Changes to a nanobody against a DUF2794 protein

The target is a DUF2794 domain-containing protein from Alphaproteobacteria.

Target sequence: MQLIKSKAINYNDKDKVFFSKKELQIILQLYSKQVSCGTCRDYSIDNIKKKAVFSFFKSTFDKPLFQIEKKKDAKNILSFQFNLTYKQKIIETNVSITKILRRLDKRFEFFNKNKKG

Starting nanobody, numbered sequentially along the chain: QVQLQESGGGTVQPGGSLKLSCSAAPEIFSRLFVMGWFRQAPGQEREFVAGIFRIGDIPYYADSVKGRFTISRDNAMNAVYLQMNSVKAEDTAVYYCAAEPSGSGRFGESYVDYWGQGTQVTVSS

Here is the predicted structure of the unmutated complex.
């Protein structure tokens, strides 16, 4: 496989927000737990319009069940802000991804108990 | 084009063990974001079995194989392995290695970028 190395890579990469390696690792650990539980079947990672979005899918063709969005903090361009979304509605905003993931883990626990049947 | 080389398929008795491997060229292997296995039994839809993310070597499993199968990553051999233990008749299928090369994609069945040719696993008494 040969990578495309055109000029466009430098222009777009400077404007995009990415999850860090550490952020992705802890997100993927939670995702792996939910696949093993049967709650999630798929994920997506999107880097568009100065945001990074990790989406959790119950089924590949459904709308996302949960999303974590990373963007630059409007008040401090050297730091980032994270949004947690449930079925397209923001339910928490925090500068700490750890707090977002703790909230998401609790939401999965609640969701999994209530879908028992 | 990414080429995935599968091996290790065969016949195994119920309760037995089998190890599948999937490798790629070193320069390709190091850039694959996730590798894993899907399987398809006759008359059934292809289903996810196990995957492993390059970041953190984080494995994940379908509920049906959790606790029996182990996926692992060997960077020295540029390979991913699926250790199948306590196999059941229901594990009989063609097993496909699968890979997604970037972190901005998906690894659901409809979005896998690269497939191996498949290797048959038969669990027979």
């Amino acid at each position: 496989m040969q990578l495309i190395k055109s000029k466009a890579i430098n222009y777009n990469d400077k404007d995009k927000v990415f999850f860090s390696k550490k952020e992705l690792q802890i997100i993927l650990q939670l995702y792996s737990k939910q696949v093993s539980c049967g709650t999630c079947r798929d994920y997506s990672i999107d880097n568009i319009k100065k945001k990074a979005v990790f989406s959790f899918f119950k089924s590949t063709f459904d709308k996302p069940l949960f999303q974590i969005e990373k963007k630059k903090d409007a008040k401090n361009i050297l730091s980032f802000q994270f949004n947690l979304t449930y079925k397209q509605k923001i339910i928490e905003t925090n500068v700490s991804i750890t707090k977002i993931l703790r909230r998401l883990d609790k939401r999965f626990e609640f969701f999994n108990k209530n879908k028992k049947g | 084009q990414v080429q995935l080389q599968e091996s290790g398929g065969g016949t195994v008795q119920p309760g037995g063990s089998l190890k599948l491997s999937c490798s790629a060229a070193p320069e390709i292997f190091s850039r694959l974001f996730v590798m894993g296995w899907f399987r398809q039994a006759p008359g059934q839809e292809r289903e996810f079995v196990a995957g492993i993310f390059r970041i953190g070597d984080i494995p994940y499993y379908a509920d049906s194989v959790k606790g029996r199968f182990t996926i692992s990553r060997d960077n020295a051999m540029n390979a991913v392995y699926l250790q199948m233990n306590s196999v059941k008749a229901e594990d009989t299928a063609v097993y496909y290695c699968a890979a997604e090369p970037s972190g901005s994609g998906r690894f659901g069945e409809s979005y896998v970028d690269y497939w191996g040719q498949g290797t048959q696993v038969t669990v027979s008494s």

All structures and outcomes here are computed by a structural model, and none has been measured.

The first step is S102Y, in the binder's CDR3, where the serine has no lasting contact with the target. The change is predicted to be harmful, and the starting design remains the parent sequence. The tyrosine finds no partner either, so the contacts do not explain the loss.

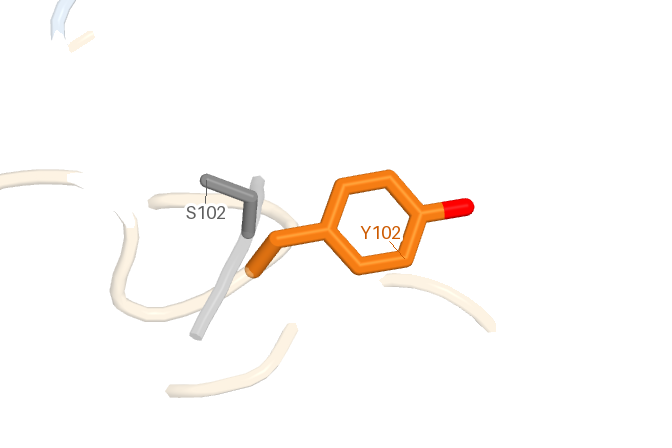
S102Y, with no target residue near enough to draw; in the close-ups the old side chain is gray, the new one orange and target residues blue. Throughout, dashed lines are the polar contacts of just the one model drawn; a bond that most other predictions lack is treated as absent in the text.

Next come four CDR3 changes together, E100Q/E109F/Y111K/D113A. Binder Y111 rests against target T60, while the three acidic residues have no stable contacts. The modelled interaction gets stronger, and this variant becomes the parent sequence. The binder shifts its pose, and F109 now lies against target V35 and R41, with its main chain hydrogen bonding to the R41 backbone and to D42. K111 gives up the T60 contact, and Q100 and A113 stay clear of the target. The phenylalanine is an appealing explanation, but removing three negative charges from a loop that faces target D42 could also help, and this step cannot separate the effects.

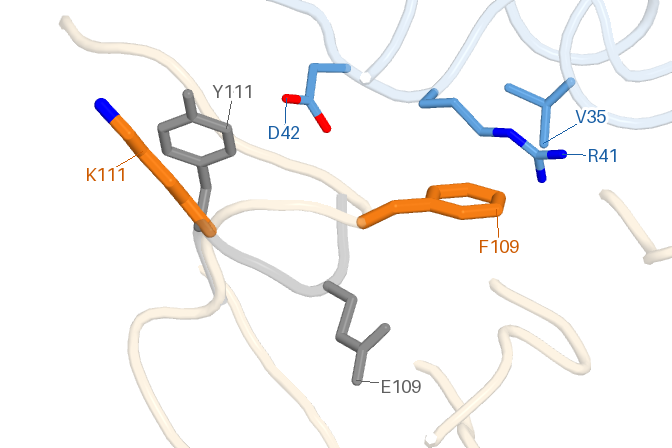
E109F and Y111K with target V35, R41 and D42, the old binder superimposed on the new pose.

I58M alters a CDR2 isoleucine that sits against Q25, L28 and Q29 on the target's helix. By the model, this variant is much less likely to bind, and it is dropped. No reliable placement emerges for the binder. Methionine is also hydrophobic, but it is longer, unbranched and more flexible, so the helix surface may need the compact shape of isoleucine.

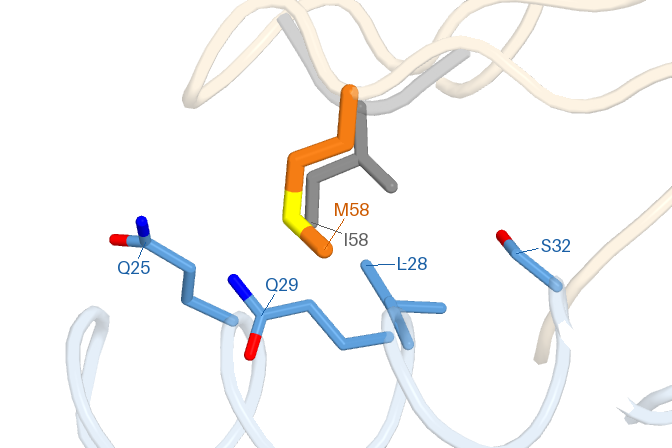
I58M superimposed on the earlier design's pose, with target Q25, L28, Q29 and S32.

The neighboring change, P59T, replaces a CDR2 proline that only grazes target S32. It is predicted to be advantageous and joins the parent sequence. The threonine is just as marginal to the interface, and the contact gained is in another loop, between binder S110 and target T60. The benefit is probably indirect: releasing the proline's constraint on the backbone may let the binder settle differently.

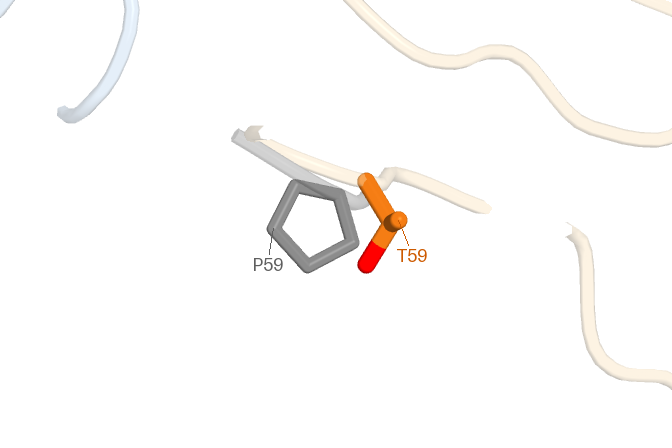
P59T, with no target residue near enough to draw.

F107W enlarges a CDR3 ring that leans on target Y43, at a position whose main chain also hydrogen bonds to the Y43 backbone. The modelled interaction gets weaker, so the phenylalanine stays. Tryptophan keeps both interactions and adds none. The contacts show no cause for the decline, though the larger ring may be harder to accommodate beside the target's strand.

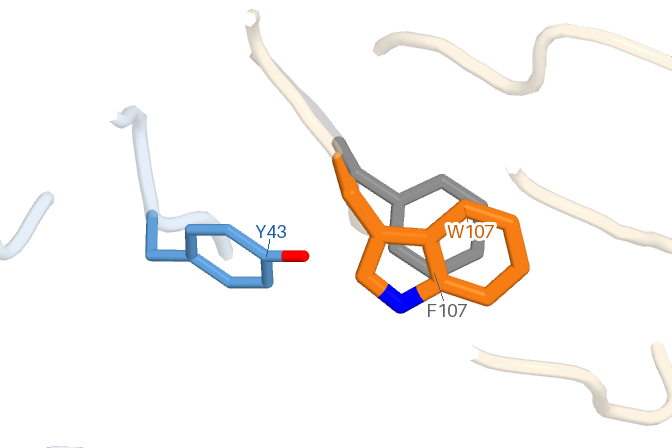
F107W beside target Y43.

In CDR1, F33E puts a carboxylate in place of a ring that touches target L28, Y43 and I45. This is predicted to be severely damaging and is not kept. The glutamate makes no lasting contact, and the pose moves. Binder F53 leaves target Y31 and picks up I45, binder I55 loses L24 and Q25, and binder I58 reaches K21 and L24. The likely trouble is that a charge is costly to bury in the hydrophobic patch between the target's helix and strand.

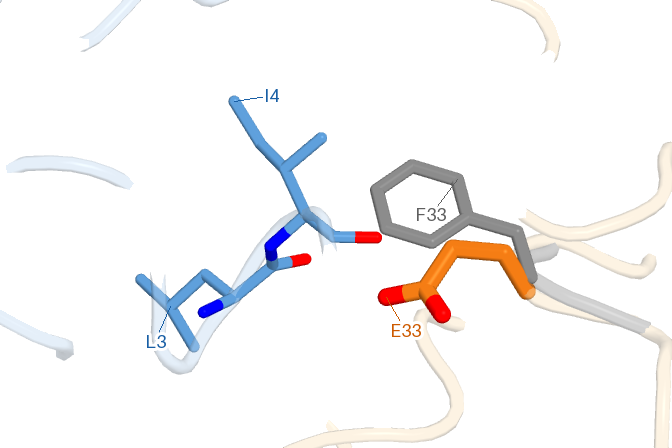
F33E with target L3 and I4, the old binder superimposed on the new pose.

G56V adds a side chain in CDR2, where the glycine just brushes target Q25. The variant is less likely to bind, by the model, and is set aside. The valine does reach target L24 and Q25, but binder I55 loses those same partners, and binder R106 loses its contact with target S44. The new side chain appears to displace its neighbor, so its contacts are an exchange and bring no net gain.

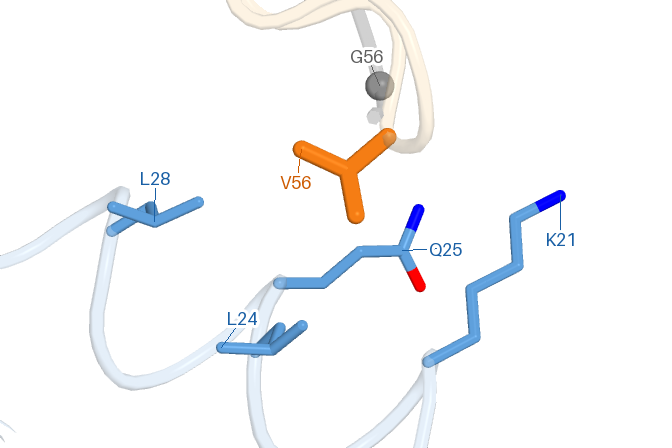
G56V with target K21, L24, Q25 and L28.

S30D introduces an acid at a CDR1 position with no regular partner on the target. The prediction is that it is harmful, and the serine is retained. The aspartate is likewise out of contact, which leaves the result without a clear structural explanation.

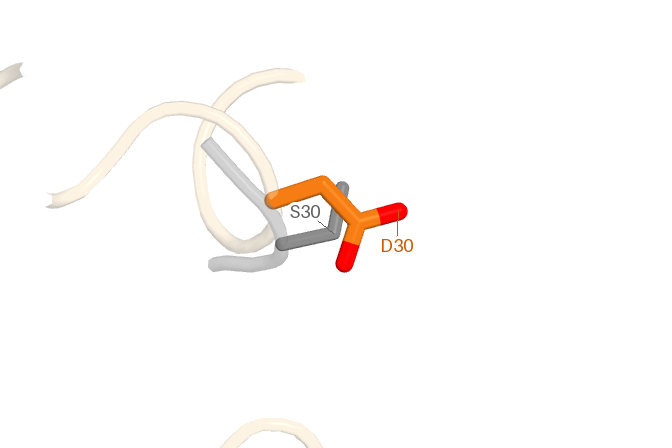
S30D, with no target residue near enough to draw.

The next step, G103T/S104A/G108R/S110Q, changes four small CDR3 residues. Binder G103 skims target I45, S104 hydrogen bonds to the backbone of target N47, and G108 lies lightly against target R41 and D42. Binder S110 bonds to D42 through both main chain and side chain, and touches target T60. The modelled interaction gets much weaker, and the parent sequence stands. T103 and A104 only skim I45, R108 meets T60, and Q110 just reaches target F61. The hydrogen bonds from both serines are gone, as is the one from binder R106 to the F61 backbone. Losing this polar network is a plausible cause, though the blame cannot be assigned to any one change.

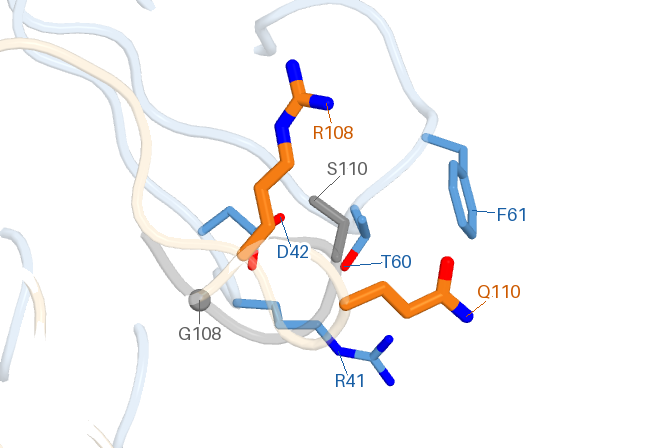
G108R and S110Q with target R41, D42, T60 and F61.

F109R acts alone on the CDR3 phenylalanine, which in the parent sequence lies along target R41 and makes a main-chain hydrogen bond to D42. It is predicted to be very harmful and is discarded. The arginine gives up both interactions and contacts target F61. Binder R106 loses its salt bridge to D42 and its bond to the F61 backbone, and binder F33 parts from target L28. A ring can lie flat against R41, whereas a second positive charge is probably repelled, unsettling the loop around it.

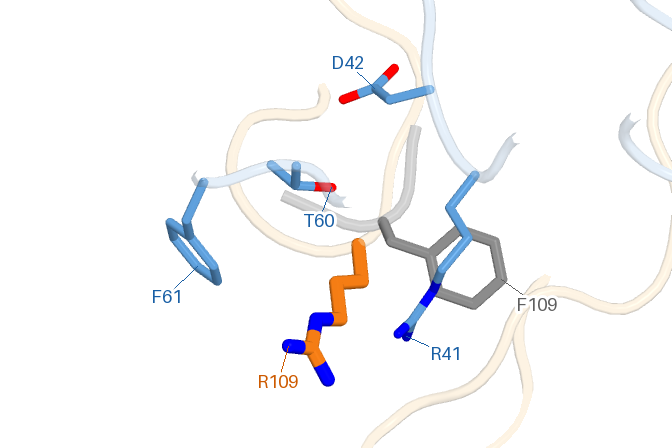
F109R with target R41, D42, T60 and F61.

S110G removes the CDR3 side chain that hydrogen bonds to target D42 and touches T60. By the model, binding becomes less likely, so the serine stays. Glycine preserves the main-chain bond to D42, but the side-chain interactions go, along with the bond from binder R106 to the backbone of target F61. A new bond from binder S104 to the backbone of target I45 evidently does not compensate. The hydroxyl seems useful in itself, and glycine may also loosen the loop.

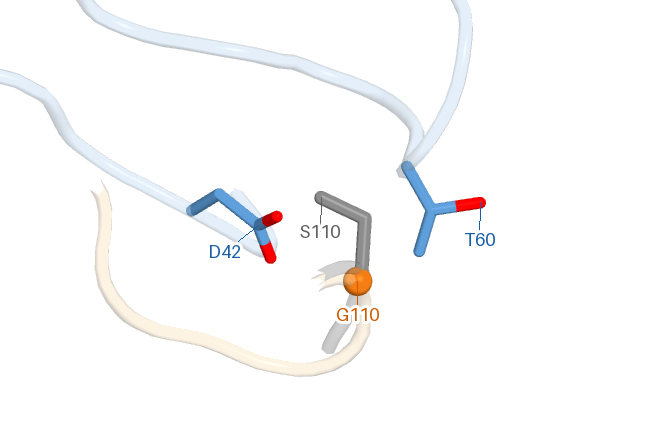
S110G with target D42 and T60.

F33L returns to the CDR1 ring that contacts target L28, Y43 and I45, this time with an aliphatic side chain. The change is predicted to be helpful and is carried into the parent sequence. Leucine touches the same three residues only lightly, while binder I55 gains a contact with target K21. Taken with the glutamate result, this suggests that the site favors a nonpolar residue but needs no ring. Less bulk here may let CDR2 sit better on the helix.

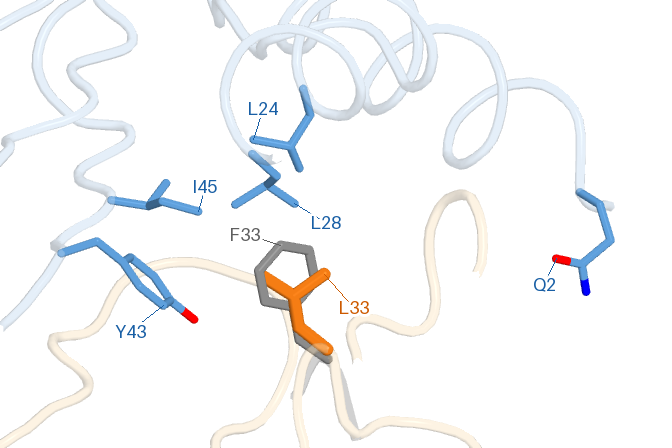
F33L with target Q2, L24, L28, Y43 and I45.

L33Q/D57S/F109L/S110G spans all three CDRs. Binder L33 has its light contacts with target L28, Y43 and I45, and binder D57 has no consistent partner. F109 and S110 both bond to target D42 and touch R41 and T60, respectively. The combination is predicted to be highly damaging and is not adopted. Q33 hydrogen bonds to Y43, S57 stays free, and L109 contacts target V35 and R41 with main-chain bonds to R41 and D42. G110 keeps only its main-chain bond. Elsewhere, binder F48, I55 and Y60 lose target V35, K21 and Y31, respectively. S110G is already unfavorable alone, and a polar residue at 33 may add to the cost, but the shares are unknown.

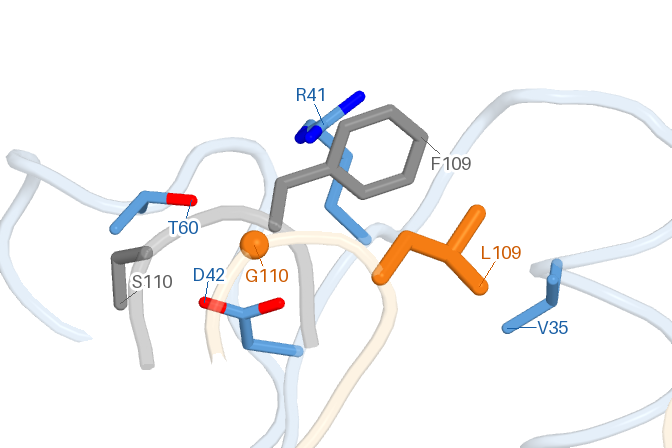
F109L and S110G with target V35, R41, D42 and T60.

I58M/Y60H/G105N/G108L involves both the helix and the strand of the target. In CDR2, I58 contacts target L28 and Q29, and Y60 covers target Y31, S32 and V35. In CDR3, G105 pairs backbone to backbone with target I45, and G108 grazes R41 and D42. This variant is far less likely to bind, by the model, and the parent sequence is unchanged. The complex has no dependable arrangement from which to read contacts. I58M had the same effect alone in an earlier parent sequence and could be sufficient, so little can be said of the other three.

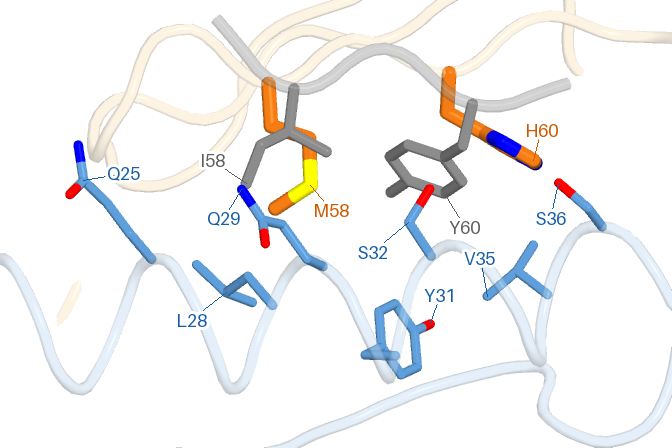
Y60H and I58M with target Q25, L28, Q29, Y31, S32, V35 and S36.

F53Y/G56T/F109V/S110D includes a CDR2 ring seated among target L28, Y31 and Y43. The other binder sites are G56, near target Q25, and F109 and S110, at target R41, D42 and T60. The modelled interaction weakens sharply, and the changes are dropped. The binder cannot be placed with confidence. An aspartate at 110 would face the like charge of D42, and a hydroxyl at 53 might be buried without a partner, but neither idea is tested separately.

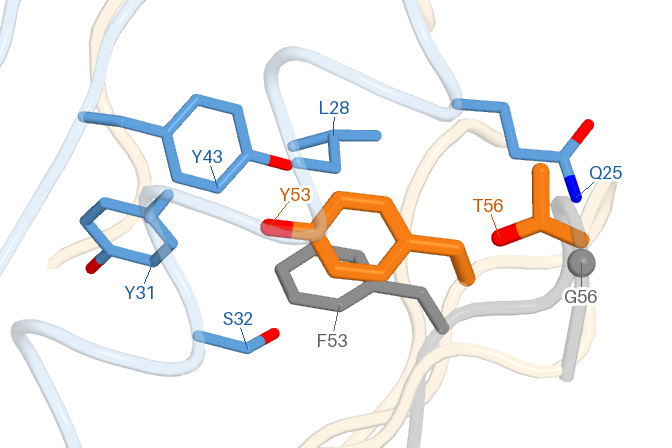
F53Y and G56T with target Q25, L28, Y31, S32 and Y43.

G56T/Y60T/G108R/F109Q replaces the binder's two glycines near target Q25 and R41/D42, along with two rings: Y60 over target Y31, S32 and V35, and F109 against R41. The set is predicted to be very harmful and is not carried forward. Again the model settles on no trustworthy pose. Losing two broad contact surfaces while adding bulk at two glycines offers several possible causes.

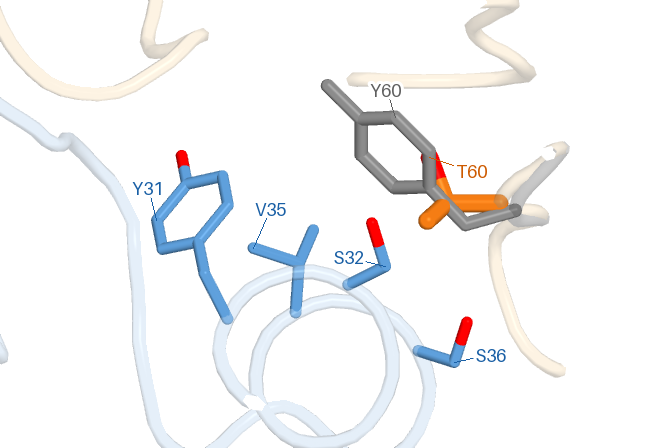
Y60T superimposed on the earlier design's pose, with target Y31, S32, V35 and S36.

F107L/G108D/F109R/S110T rewrites the continuous stretch of CDR3 that runs along target R41, D42 and Y43 and reaches T60. The model makes binding much less likely, and the parent sequence is kept. No convincing complex forms. F109R, already strongly unfavorable alone, may account for this, and an aspartate at 108 would also bring a negative charge close to D42.

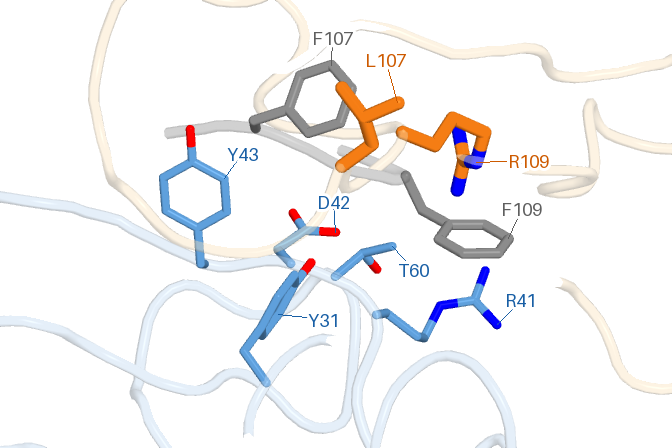
F107L and F109R superimposed on the earlier design's pose, with target Y31, R41, D42, Y43 and T60.

G108H changes only the CDR3 glycine that brushes target R41 and D42. It is predicted to be severely damaging and is rejected. The binder's position becomes uncertain, so there are no new contacts to interpret. Every variant with a side chain here fares much worse, though only this one isolates the position. Glycine probably provides either the close clearance or the backbone angles that let its neighbors bond to the target's strand.

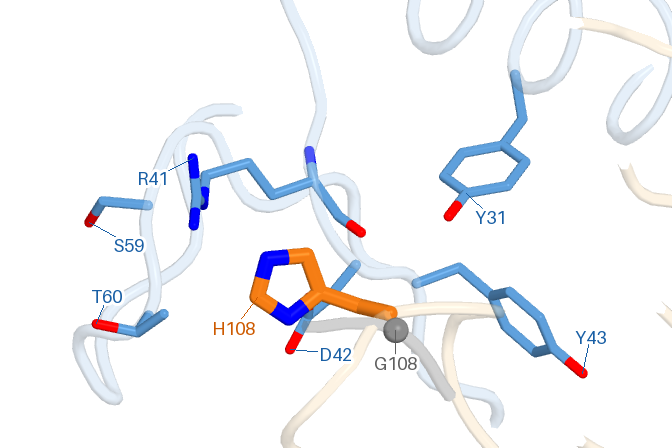
G108H superimposed on the earlier design's pose, with target Y31, R41, D42, Y43, S59 and T60.

The best design overall carries F33L/P59T/E100Q/E109F/Y111K/D113A. By the model, it is far more likely to bind than the starting nanobody, and its interface is predicted with confidence.

Final sequence: QVQLQESGGGTVQPGGSLKLSCSAAPEIFSRLLVMGWFRQAPGQEREFVAGIFRIGDITYYADSVKGRFTISRDNAMNAVYLQMNSVKAEDTAVYYCAAQPSGSGRFGFSKVAYWGQGTQVTVSS

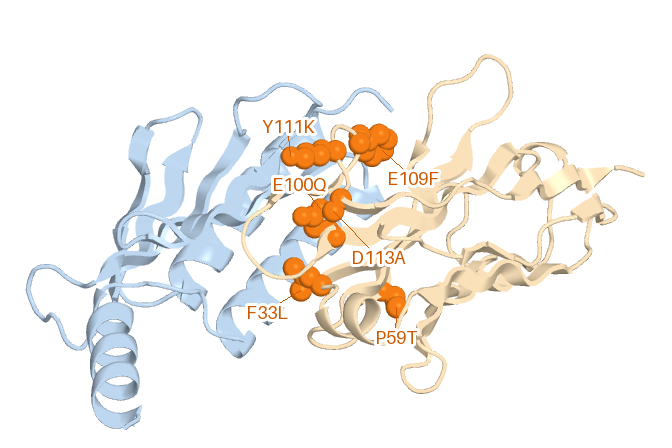
The whole final complex, with the target pale blue, the binder pale orange and side chains that differ from the start as orange spheres.

The predictions favor a binder that covers the target's helix with well-fitted hydrophobic side chains and follows its strand with backbone hydrogen bonds. On the helix, from target K21 to S36, the contacts come from binder F53, I55, I58 and Y60, supported by framework F48 and Y61. Of these, only I58 is tested alone, and it is much preferred to methionine. Nearby, the model favors leucine over phenylalanine at binder position 33, glycine over valine at 56, and threonine over proline at 59.

Along the strand, binder G105 and F107 pair with the backbone of target I45 and Y43, and binder S104 bonds to the backbone of N47. Target D42 is the polar center, taking hydrogen bonds from binder F109 and S110 and a salt bridge from binder R106, which also pairs with target D62. Here the predictions favor phenylalanine at 107 and 109, glycine at 108 and serine at 110. They argue against an acid at 33, an arginine at 109 facing target R41, and added bulk at 56, 107 or 108, even where that bulk keeps or creates a contact.